Scientist: An aspartate stands out at this site, paired with an arginine from the nanobody's CDR3. The target is a DUF4352 domain-containing protein from unclassified Synechococcaceae.

Target sequence: MIDVTGDRSDYEILQSQVERLFPSQSCLKLTVRMTNGKFFPINFWADSFRLTLGADTLAPSNALNQIVDANSTQTGEVAFTIPNAPANGSLRIRMGDIEGELTLQIC

Starting nanobody: QVQLVESGGGLVQAGGSLRLSCAASGRTLSNYPMGWFRQAPGKERESVAAIMDGVTIIHYADSVKGRFTISRDNSKNTVYLQMNSLKPEDTAVYYCAASETGLGLRPRLYDYWGQGTQVTVSS

The two are predicted to dock like this:
């Protein structure tokens, strides 16, 4: 969960999985629940997510963009194309001018 | 039926370290997101750290990042919280929790809770 101060907005990770796509590439899929604690609608964008693995920073491979109404919750998928190799990294999630960070270990 | 039992709390001077353990019984917790929460008197219970397997995902509260480390030993069905460079504001009852739903900061996301262990950091 990434806490957005004073309005109870957050992200929750419901599931994470890796699916093999090709001999050299896999898809990291995150099932994410976003709660909008604000009194106005906000966007739930895949583009708010960035995955850093080693020296590389990856944008999501999918085009999630949903409107989340005031005081509502939506679930969506955020996906990344990654190498078929173990990696340590970080996931950064931005909501407005606030940014949260998670550590990931991909085996 | 899942039961969680915390241990390792106590009294420590500022700058000191403690290691909390959360032993689970009843079910194997390897597939369950786990969290450590704390609650000081008169304050709301707040998330300290969380860990999720599959792809291993870890979160720390900003106030403890760099000082606390969450880890998991699935062979012992146990989750740990290593607390270094302790400060008086870390004084609280620490709770271990497990979720059938996901990794998050809200206590209501977590279905199973330990009894808590007291950590007191003196100046």
């Amino acid at each position: 969960m990434i806490d957005v101060t004073g309005d109870r907005s957050d992200y929750e990770i419901l599931q994470s999985q890796v699916e093999r796509l090709f001999p050299s590439q896999s898809c990291l899929k995150l099932t994410v629940r976003m709660t909008n604690g604000k009194f106005f609608p906000i966007n739930f964008w895949a583009d708010s997510f960035r995955l850093t693995l080693g020296a590389d920073t990856l944008a999501p491979s999918n085009a999630l963009n949903q409107i989340v109404d005031a005081n509502s919750t939506q679930t969506g998928e955020v996906a990344f194309t990654i190498p078929n190799a173990p990696a340590n990294g970080s996931l950064r999630i931005r909501m407005g001018d606030i940014e949260g960070e998670l550590t990931l270990q991909i085996c | 039926q899942v039961q969680l039992v915390e241990s390792g709390g106590g009294l420590v001077q500022a700058g000191g370290s403690l290691r909390l353990s959360c032993a689970a019984s009843g079910r194997t917790l390897s597939n369950y997101p786990m969290g450590w929460f704390r609650q000081a008197p008169g304050k709301e219970r707040e998330s300290v750290a969380a860990i999720m397997d599959g792809v291993t995902i870890i979160h720390y509260a900003d106030s403890v990042k760099g000082r606390f480390t969450i880890s998991r030993d699935n062979s012992k069905n146990t989750v740990y919280l290593q607390m270094n460079s302790l400060k008086p504001e870390d004084t609280a009852v620490y709770y271990c929790a497990a979720s059938e739903t996901g990794l998050g900061l809200r206590p209501r996301l977590y279905d199973y809770w330990g009894q808590g262990t007291q950590v007191t950091v003196s100046s």

How do they fit together, numbering each chain sequentially rather than by an antibody scheme?

Colleague: All the structures and binding changes here are computed, not measured. That aspartate is target D10, and its partner is binder R106. CDR3 also makes backbone hydrogen bonds with target I13, while CDR2 makes them with target T103 and Q105 and rests against the target's nearby leucines. In the framework, binder K65 forms a salt bridge with target E101. Each variant is compared with the working design, the best one so far.

Scientist: Take G104E in CDR3. The glycine only grazes target E12.

Colleague: It is expected to hurt badly, and no reliable binding pose emerges. A glutamate here probably crowds the interface and repels E12, and the loop may need glycine's flexibility.

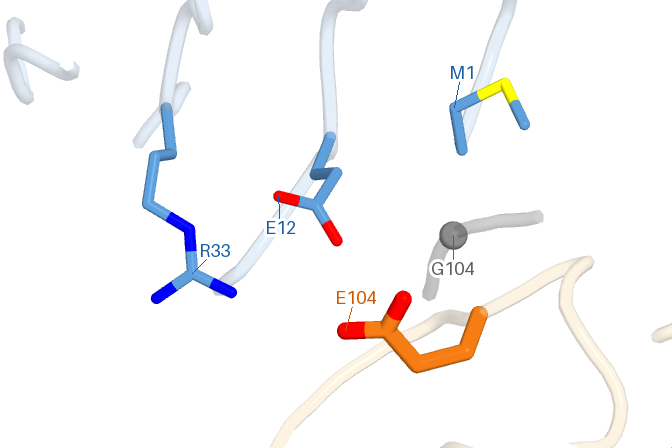
Binder G104E near target E12 and R33, with the old side chain gray, the new one orange and target residues blue. Here and below, any dashes link polar atoms that lie close in one sampled model; the text counts only contacts that most of the models share.

Scientist: What about R106F? The arginine lies against target D10, pairs with its charge and hydrogen-bonds to the backbone of target R8.

Colleague: That is predicted to destabilize the complex severely, leaving its arrangement uncertain. Phenylalanine offers bulk but neither a charge nor a side-chain hydrogen-bond donor, both of which this polar spot seems to reward.

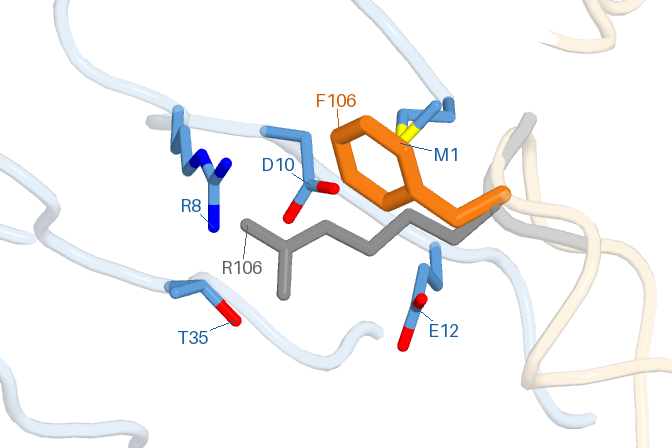
Binder R106F overlaid on the earlier pose, near target R8, D10 and E12.

Scientist: And L109F, where the CDR3 leucine rests on target E12?

Colleague: This substitution is expected to help, and it enters the working design. The phenylalanine covers target D10 as well as E12, plausibly because a broad ring can lie across the carbon portions of both side chains. Elsewhere, binder T101 gains a hydrogen bond to E12, binder L105 meets target Y11, and binder V55 reaches target Q17.

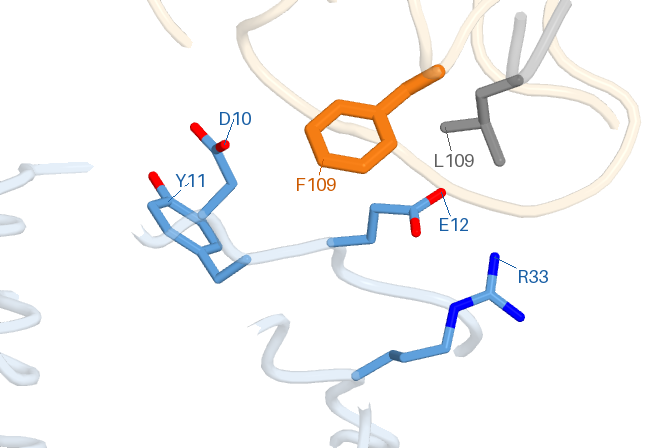
Binder L109F beside target D10, Y11 and E12.

Scientist: How does T101R fare, replacing the threonine that hydrogen-bonds to target E12?

Colleague: It is predicted to destabilize the complex considerably. The arginine does form a salt bridge with E12, but it also comes close to the positive target R33, and binder L105 loses target Y11. Repulsion and the longer side chain may outweigh the new pairing.

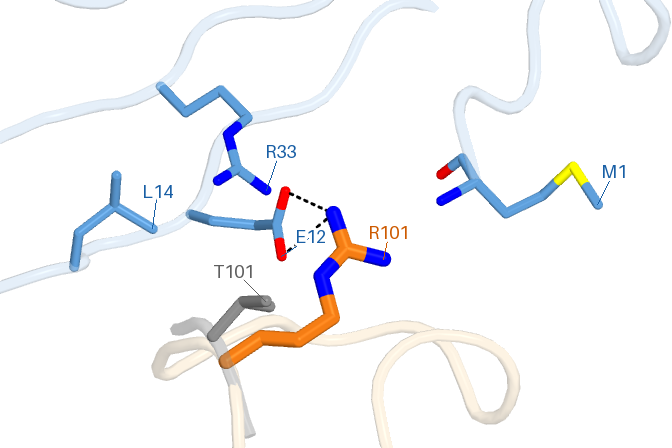
Binder T101R near target E12, L14 and R33.

Scientist: Consider R106D+F109P. Both original residues lie on target D10, the arginine forming a salt bridge and the phenylalanine also covering target E12.

Colleague: The pair is expected to hurt greatly, and no convincing pose remains. Aspartate would face a like charge, while proline removes the ring and constrains the backbone. Either could be responsible.

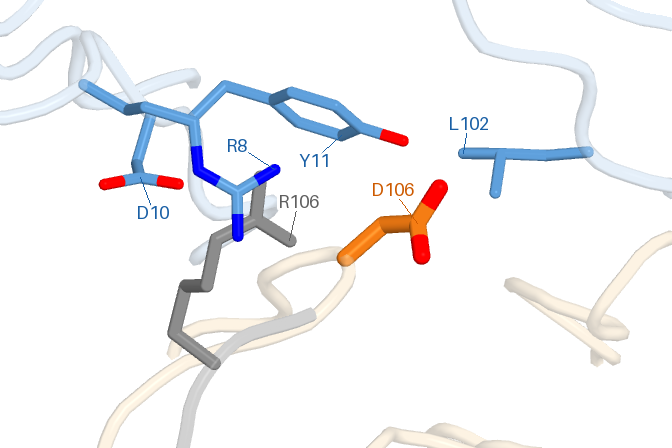
Binder R106D overlaid on the earlier pose, near target R8, D10 and Y11.

Scientist: What happens with I57Y+F109E? The CDR2 isoleucine sits against target S16 and L102, and the phenylalanine against target D10 and E12.

Colleague: Together they are predicted to destabilize the complex sharply, with no dependable placement for the nanobody. Tyrosine may be too large for its space, and glutamate brings negative charge to an acidic patch, but their effects can't be separated.

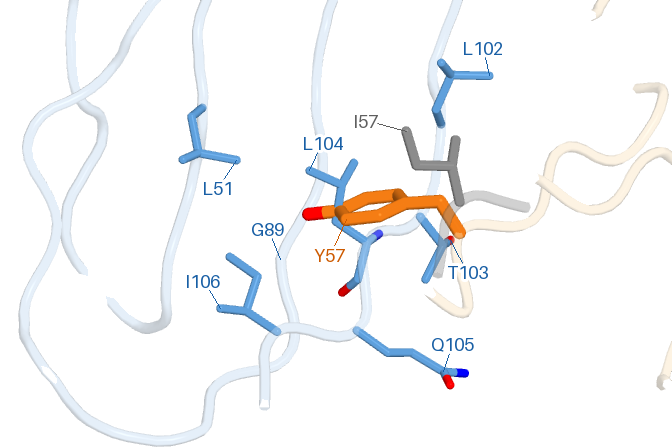
Binder I57Y overlaid on the earlier pose, near target L102, T103 and L104.

Scientist: Now V55T+R106H. The valine has a backbone hydrogen bond to target S16 and nestles among target S16, Q17, L28 and L104. The arginine pairs with target D10.

Colleague: This variant is expected to hurt. The threonine adds hydrogen bonds to S16 and, through its backbone, to target Q105, and it trades L104 for target V18. The histidine, shorter and mostly neutral, keeps no stable contact. Losing the salt bridge may outweigh the extra hydrogen bonds, although V55T alone is untested.

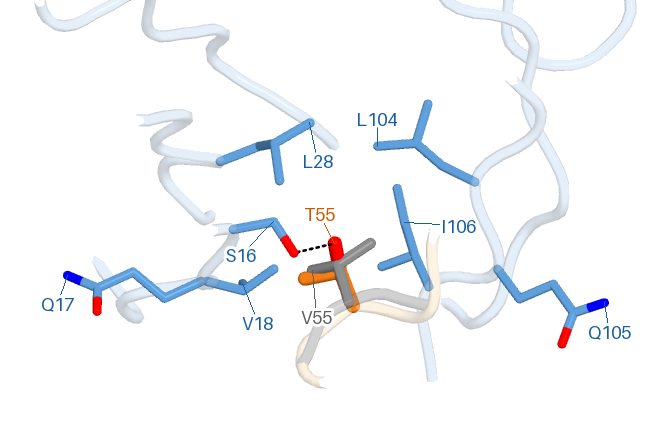
Binder V55T among target S16, Q17, V18, L28 and L104.

Scientist: And T56Q+R106N? The threonine touches target Q105 and bonds with it backbone to backbone, while the arginine again has its salt bridge to target D10.

Colleague: They are predicted to destabilize the complex heavily, and the pose becomes unreliable. Asparagine cannot supply arginine's charge or reach, which fits the other replacements at 106. The glutamine's share is unknown.

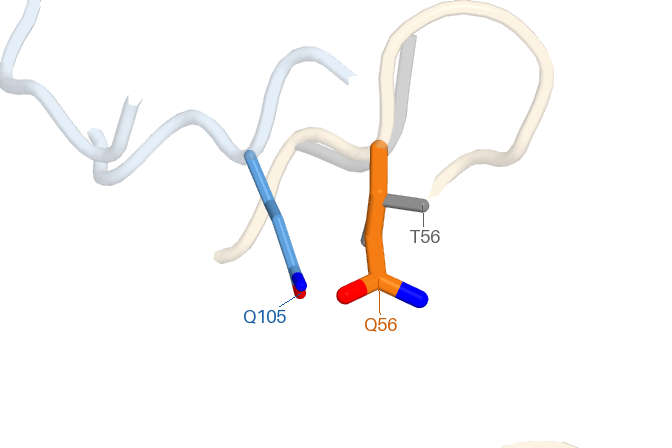
Binder T56Q beside target Q105.

Scientist: What does D53E do? That CDR2 aspartate hardly brushes target S16.

Colleague: It is expected to hurt. The glutamate is just as marginal a contact. Binder V55 picks up target I106 and binder L105 loses target Y11, but these shifts offer no clear explanation.

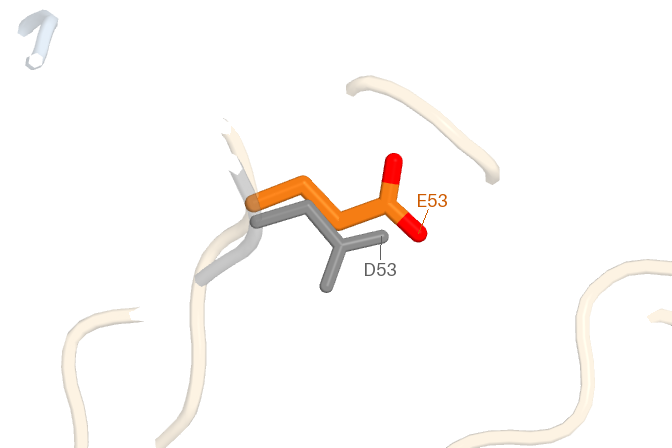
Binder D53E, with no target residue close enough to be drawn.

Scientist: How about T56I+T101E? The first threonine contacts target Q105, including through the backbone, and the second hydrogen-bonds to target E12.

Colleague: The combination is predicted to destabilize the complex. Isoleucine preserves the Q105 contacts. The glutamate forms a salt bridge with target R33 but sits near the negative E12, and binder L105 again loses target Y11. This mirrors T101R: between oppositely charged neighbors, either charge finds both a partner and a source of repulsion. That may favor neutral threonine, though the isoleucine could also contribute.

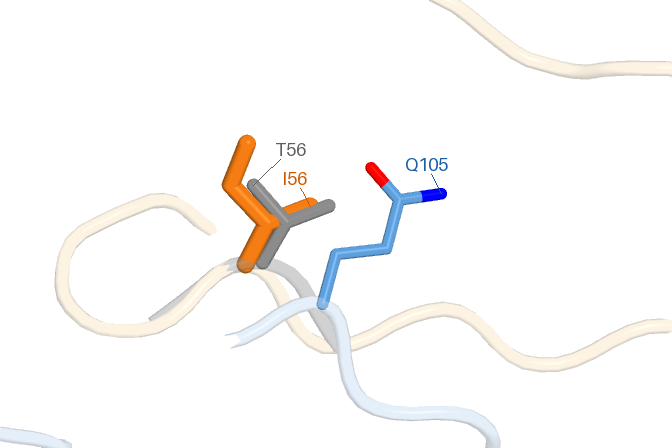
Binder T56I beside target Q105.

Scientist: Take M52L+F109L. The methionine leans on target I13, and the phenylalanine spans target D10 and E12.

Colleague: That is expected to hurt a great deal, with no trustworthy pose. Going back to leucine at 109 gives up the earlier gain, but the starting design holds a pose with that leucine. Suspicion therefore also falls on M52L, whose branched side chain may fit less well than flexible methionine.

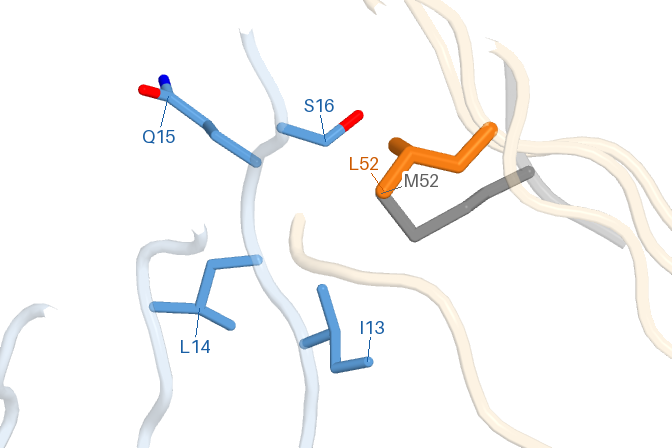
Binder M52L near target I13, L14, Q15 and S16.

Scientist: What of P33A+D53E? The CDR1 proline has no lasting contact with the target, and the aspartate only skims target S16.

Colleague: These are predicted to stabilize the complex, and both join F109 in the working design. Alanine stays off the target, glutamate still only skims S16, and binder V55 gains target I106. Since D53E alone makes that same gain yet is expected to hurt, P33A seems to make the difference, at least alongside E53. Removing proline might let the loops settle differently, but the contacts don't show why.

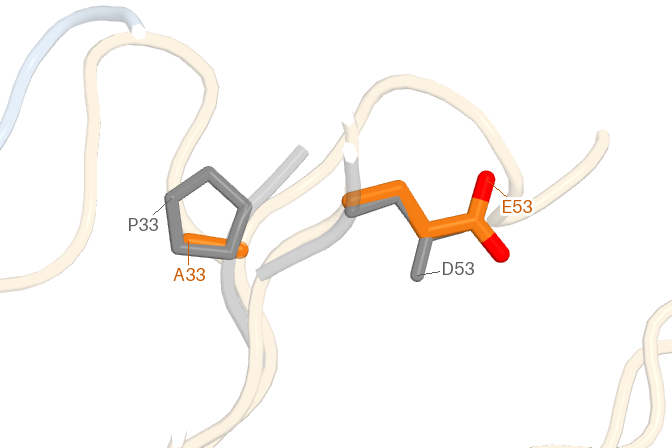
Binder P33A+D53E, with no target residue close enough to be drawn.

Scientist: From there, what about I58T+F109Q? The isoleucine bonds backbone to backbone with target T103, and the phenylalanine covers target D10 and E12.

Colleague: This variant is expected to hurt substantially. Threonine keeps the backbone bond, but glutamine touches only E12. Binder L105 loses target Y11, and binder R106 loses a salt bridge that it makes with target D7 in the working design. The ring may help position this stretch of CDR3, though I58T could share the cost.

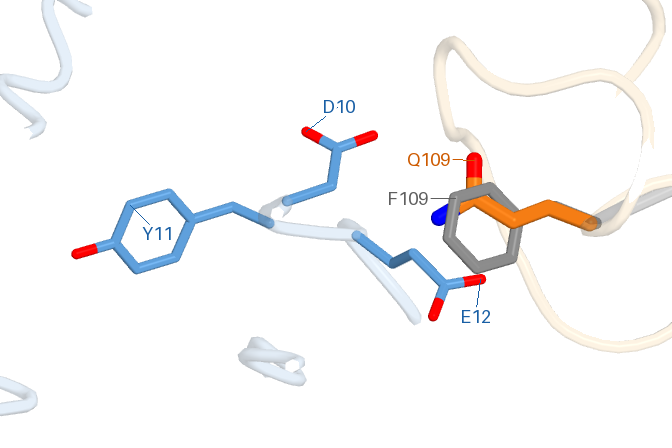
Binder F109Q near target D10, Y11 and E12.

Scientist: And L103I? That CDR3 leucine pairs its backbone with target I13.

Colleague: Similar as the two residues are, the swap is predicted to destabilize the complex strongly. The backbone bond survives, the isoleucine presses against I13, and binder M52 gains target L14 and Q15. However, binder V55 loses target I106, binder L105 loses target Y11, and binder R106 loses target D7. Branching next to the backbone may shift the loop enough to disturb more distant contacts.

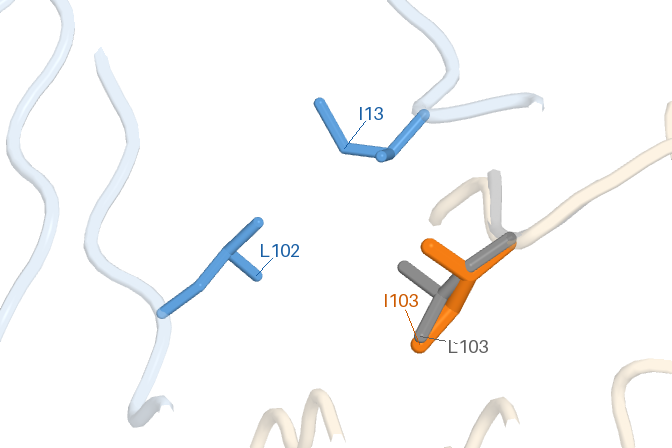
Binder L103I beside target I13 and L102.

Scientist: How does M52A+T56I do? The methionine touches target I13, and the threonine has its packing and backbone bond with target Q105.

Colleague: It is expected to hurt severely, and the nanobody has no well-defined placement. T56I keeps its contacts when paired with T101E, so the likelier cause is alanine leaving a gap beside I13. Neither substitution appears alone, however.

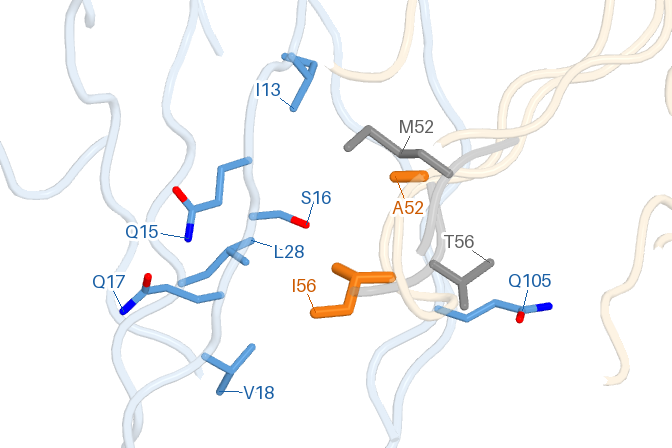
Binder M52A+T56I near target I13, Q15, S16 and Q105.

Scientist: Consider I57M+G104P. The isoleucine lies against target S16 and L102, and the glycine lightly touches target Y11 and E12.

Colleague: The pair is predicted to destabilize the complex greatly, and no credible pose results. Methionine changes the shape of a packed side chain, while proline restricts a backbone that may need glycine's freedom. Both are plausible causes.

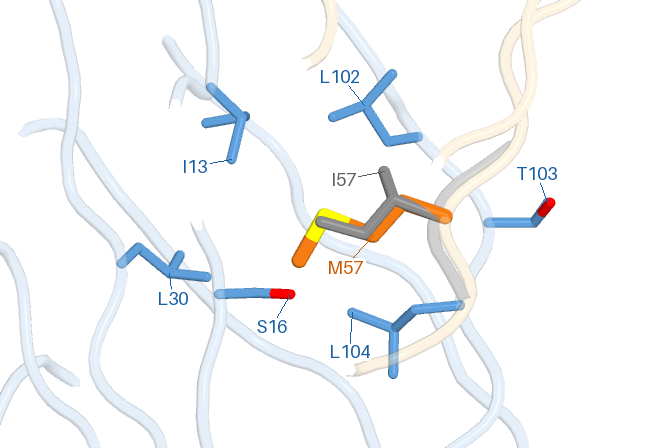
Binder I57M near target I13, S16, L102 and L104.

Scientist: What about I57P by itself, at that same contact with target S16 and L102?

Colleague: Proline is expected to hurt badly, again without a reliable pose. It removes the isoleucine's shape and the backbone NH, right between binder residues 56 and 58, which pair with a target strand. It probably disrupts both the packing and that pairing.

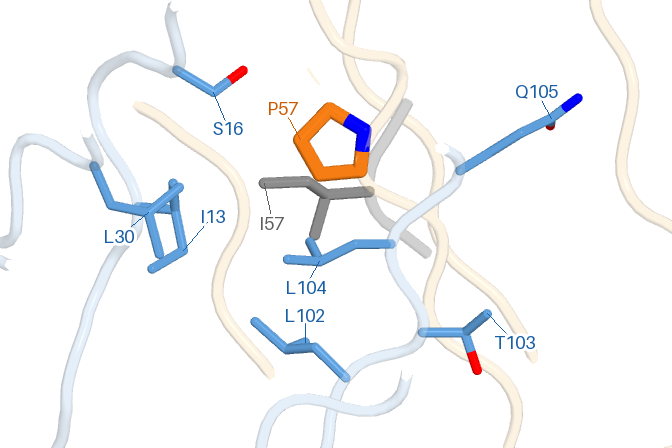
Binder I57P near target S16, L102, T103 and L104.

Scientist: And T56F+I58Y? The threonine touches target Q105 and pairs with its backbone, while the isoleucine pairs with the backbone of target T103.

Colleague: These aromatics are predicted to destabilize the complex by a wide margin. Both keep their backbone bonds. The phenylalanine rests on target C107 instead of Q105, and the tyrosine lies on T103 and hydrogen-bonds to Q105. The contacts don't account for the outcome, a reminder that added interactions need not mean better predicted binding.

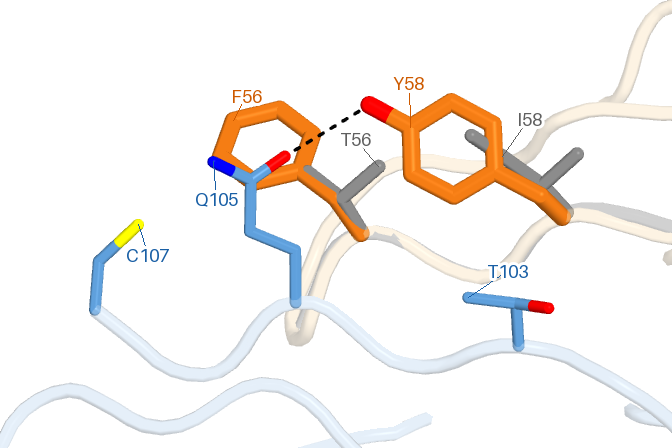
Binder T56F+I58Y near target T103, Q105 and C107.

Scientist: Which design comes out best overall?

Colleague: The one carrying P33A+D53E+L109F. It is predicted to form a much more stable complex than the starting nanobody, and its interface is modelled with confidence.

Final sequence: QVQLVESGGGLVQAGGSLRLSCAASGRTLSNYAMGWFRQAPGKERESVAAIMEGVTIIHYADSVKGRFTISRDNSKNTVYLQMNSLKPEDTAVYYCAASETGLGLRPRFYDYWGQGTQVTVSS

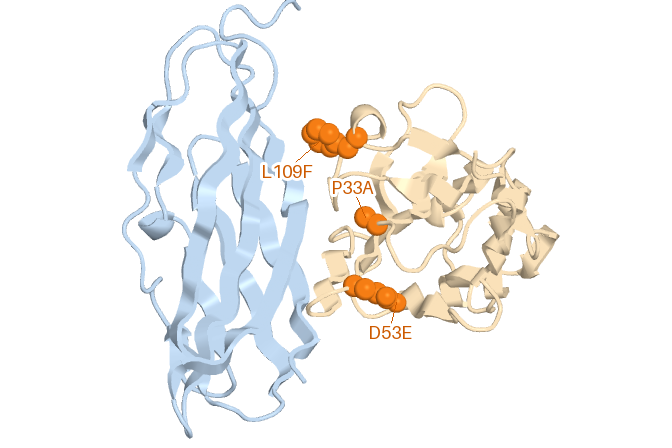
The whole final complex, with the target pale blue, the binder pale orange and side chains that differ from the start as orange spheres.

Scientist: So what does this target want from a binder?

Colleague: The predictions favor backbone pairing supported by well-fitted side chains. In CDR2, binder T56 and I58 pair with target Q105 and T103, while binder V55, I57 and H59 cover the patch around target S16, L28, L102 and L104. Flexible binder M52 rests on target I13, and binder K65 pairs with target E101.

In CDR3, they favor leucine at 103 for the backbone bond to target I13, glycine at 104, and leucine at 105 against target Y11. The acidic patch suits binder R106, which reaches target D7 and D10, along with binder R108, which also pairs with D10. An aromatic ring at binder 109 lies over target D10 and E12, and a small neutral residue suits binder 101. Away from the main contacts, binder A33 and E53 are favored together.

The predictions argue against giving up binder R106 or F109, placing either charge between target E12 and R33, putting proline into the paired stretch of CDR2, or adding aromatics at both binder 56 and 58. Even a change as modest as L103I is expected to hurt, so shape appears to matter here as much as chemical class.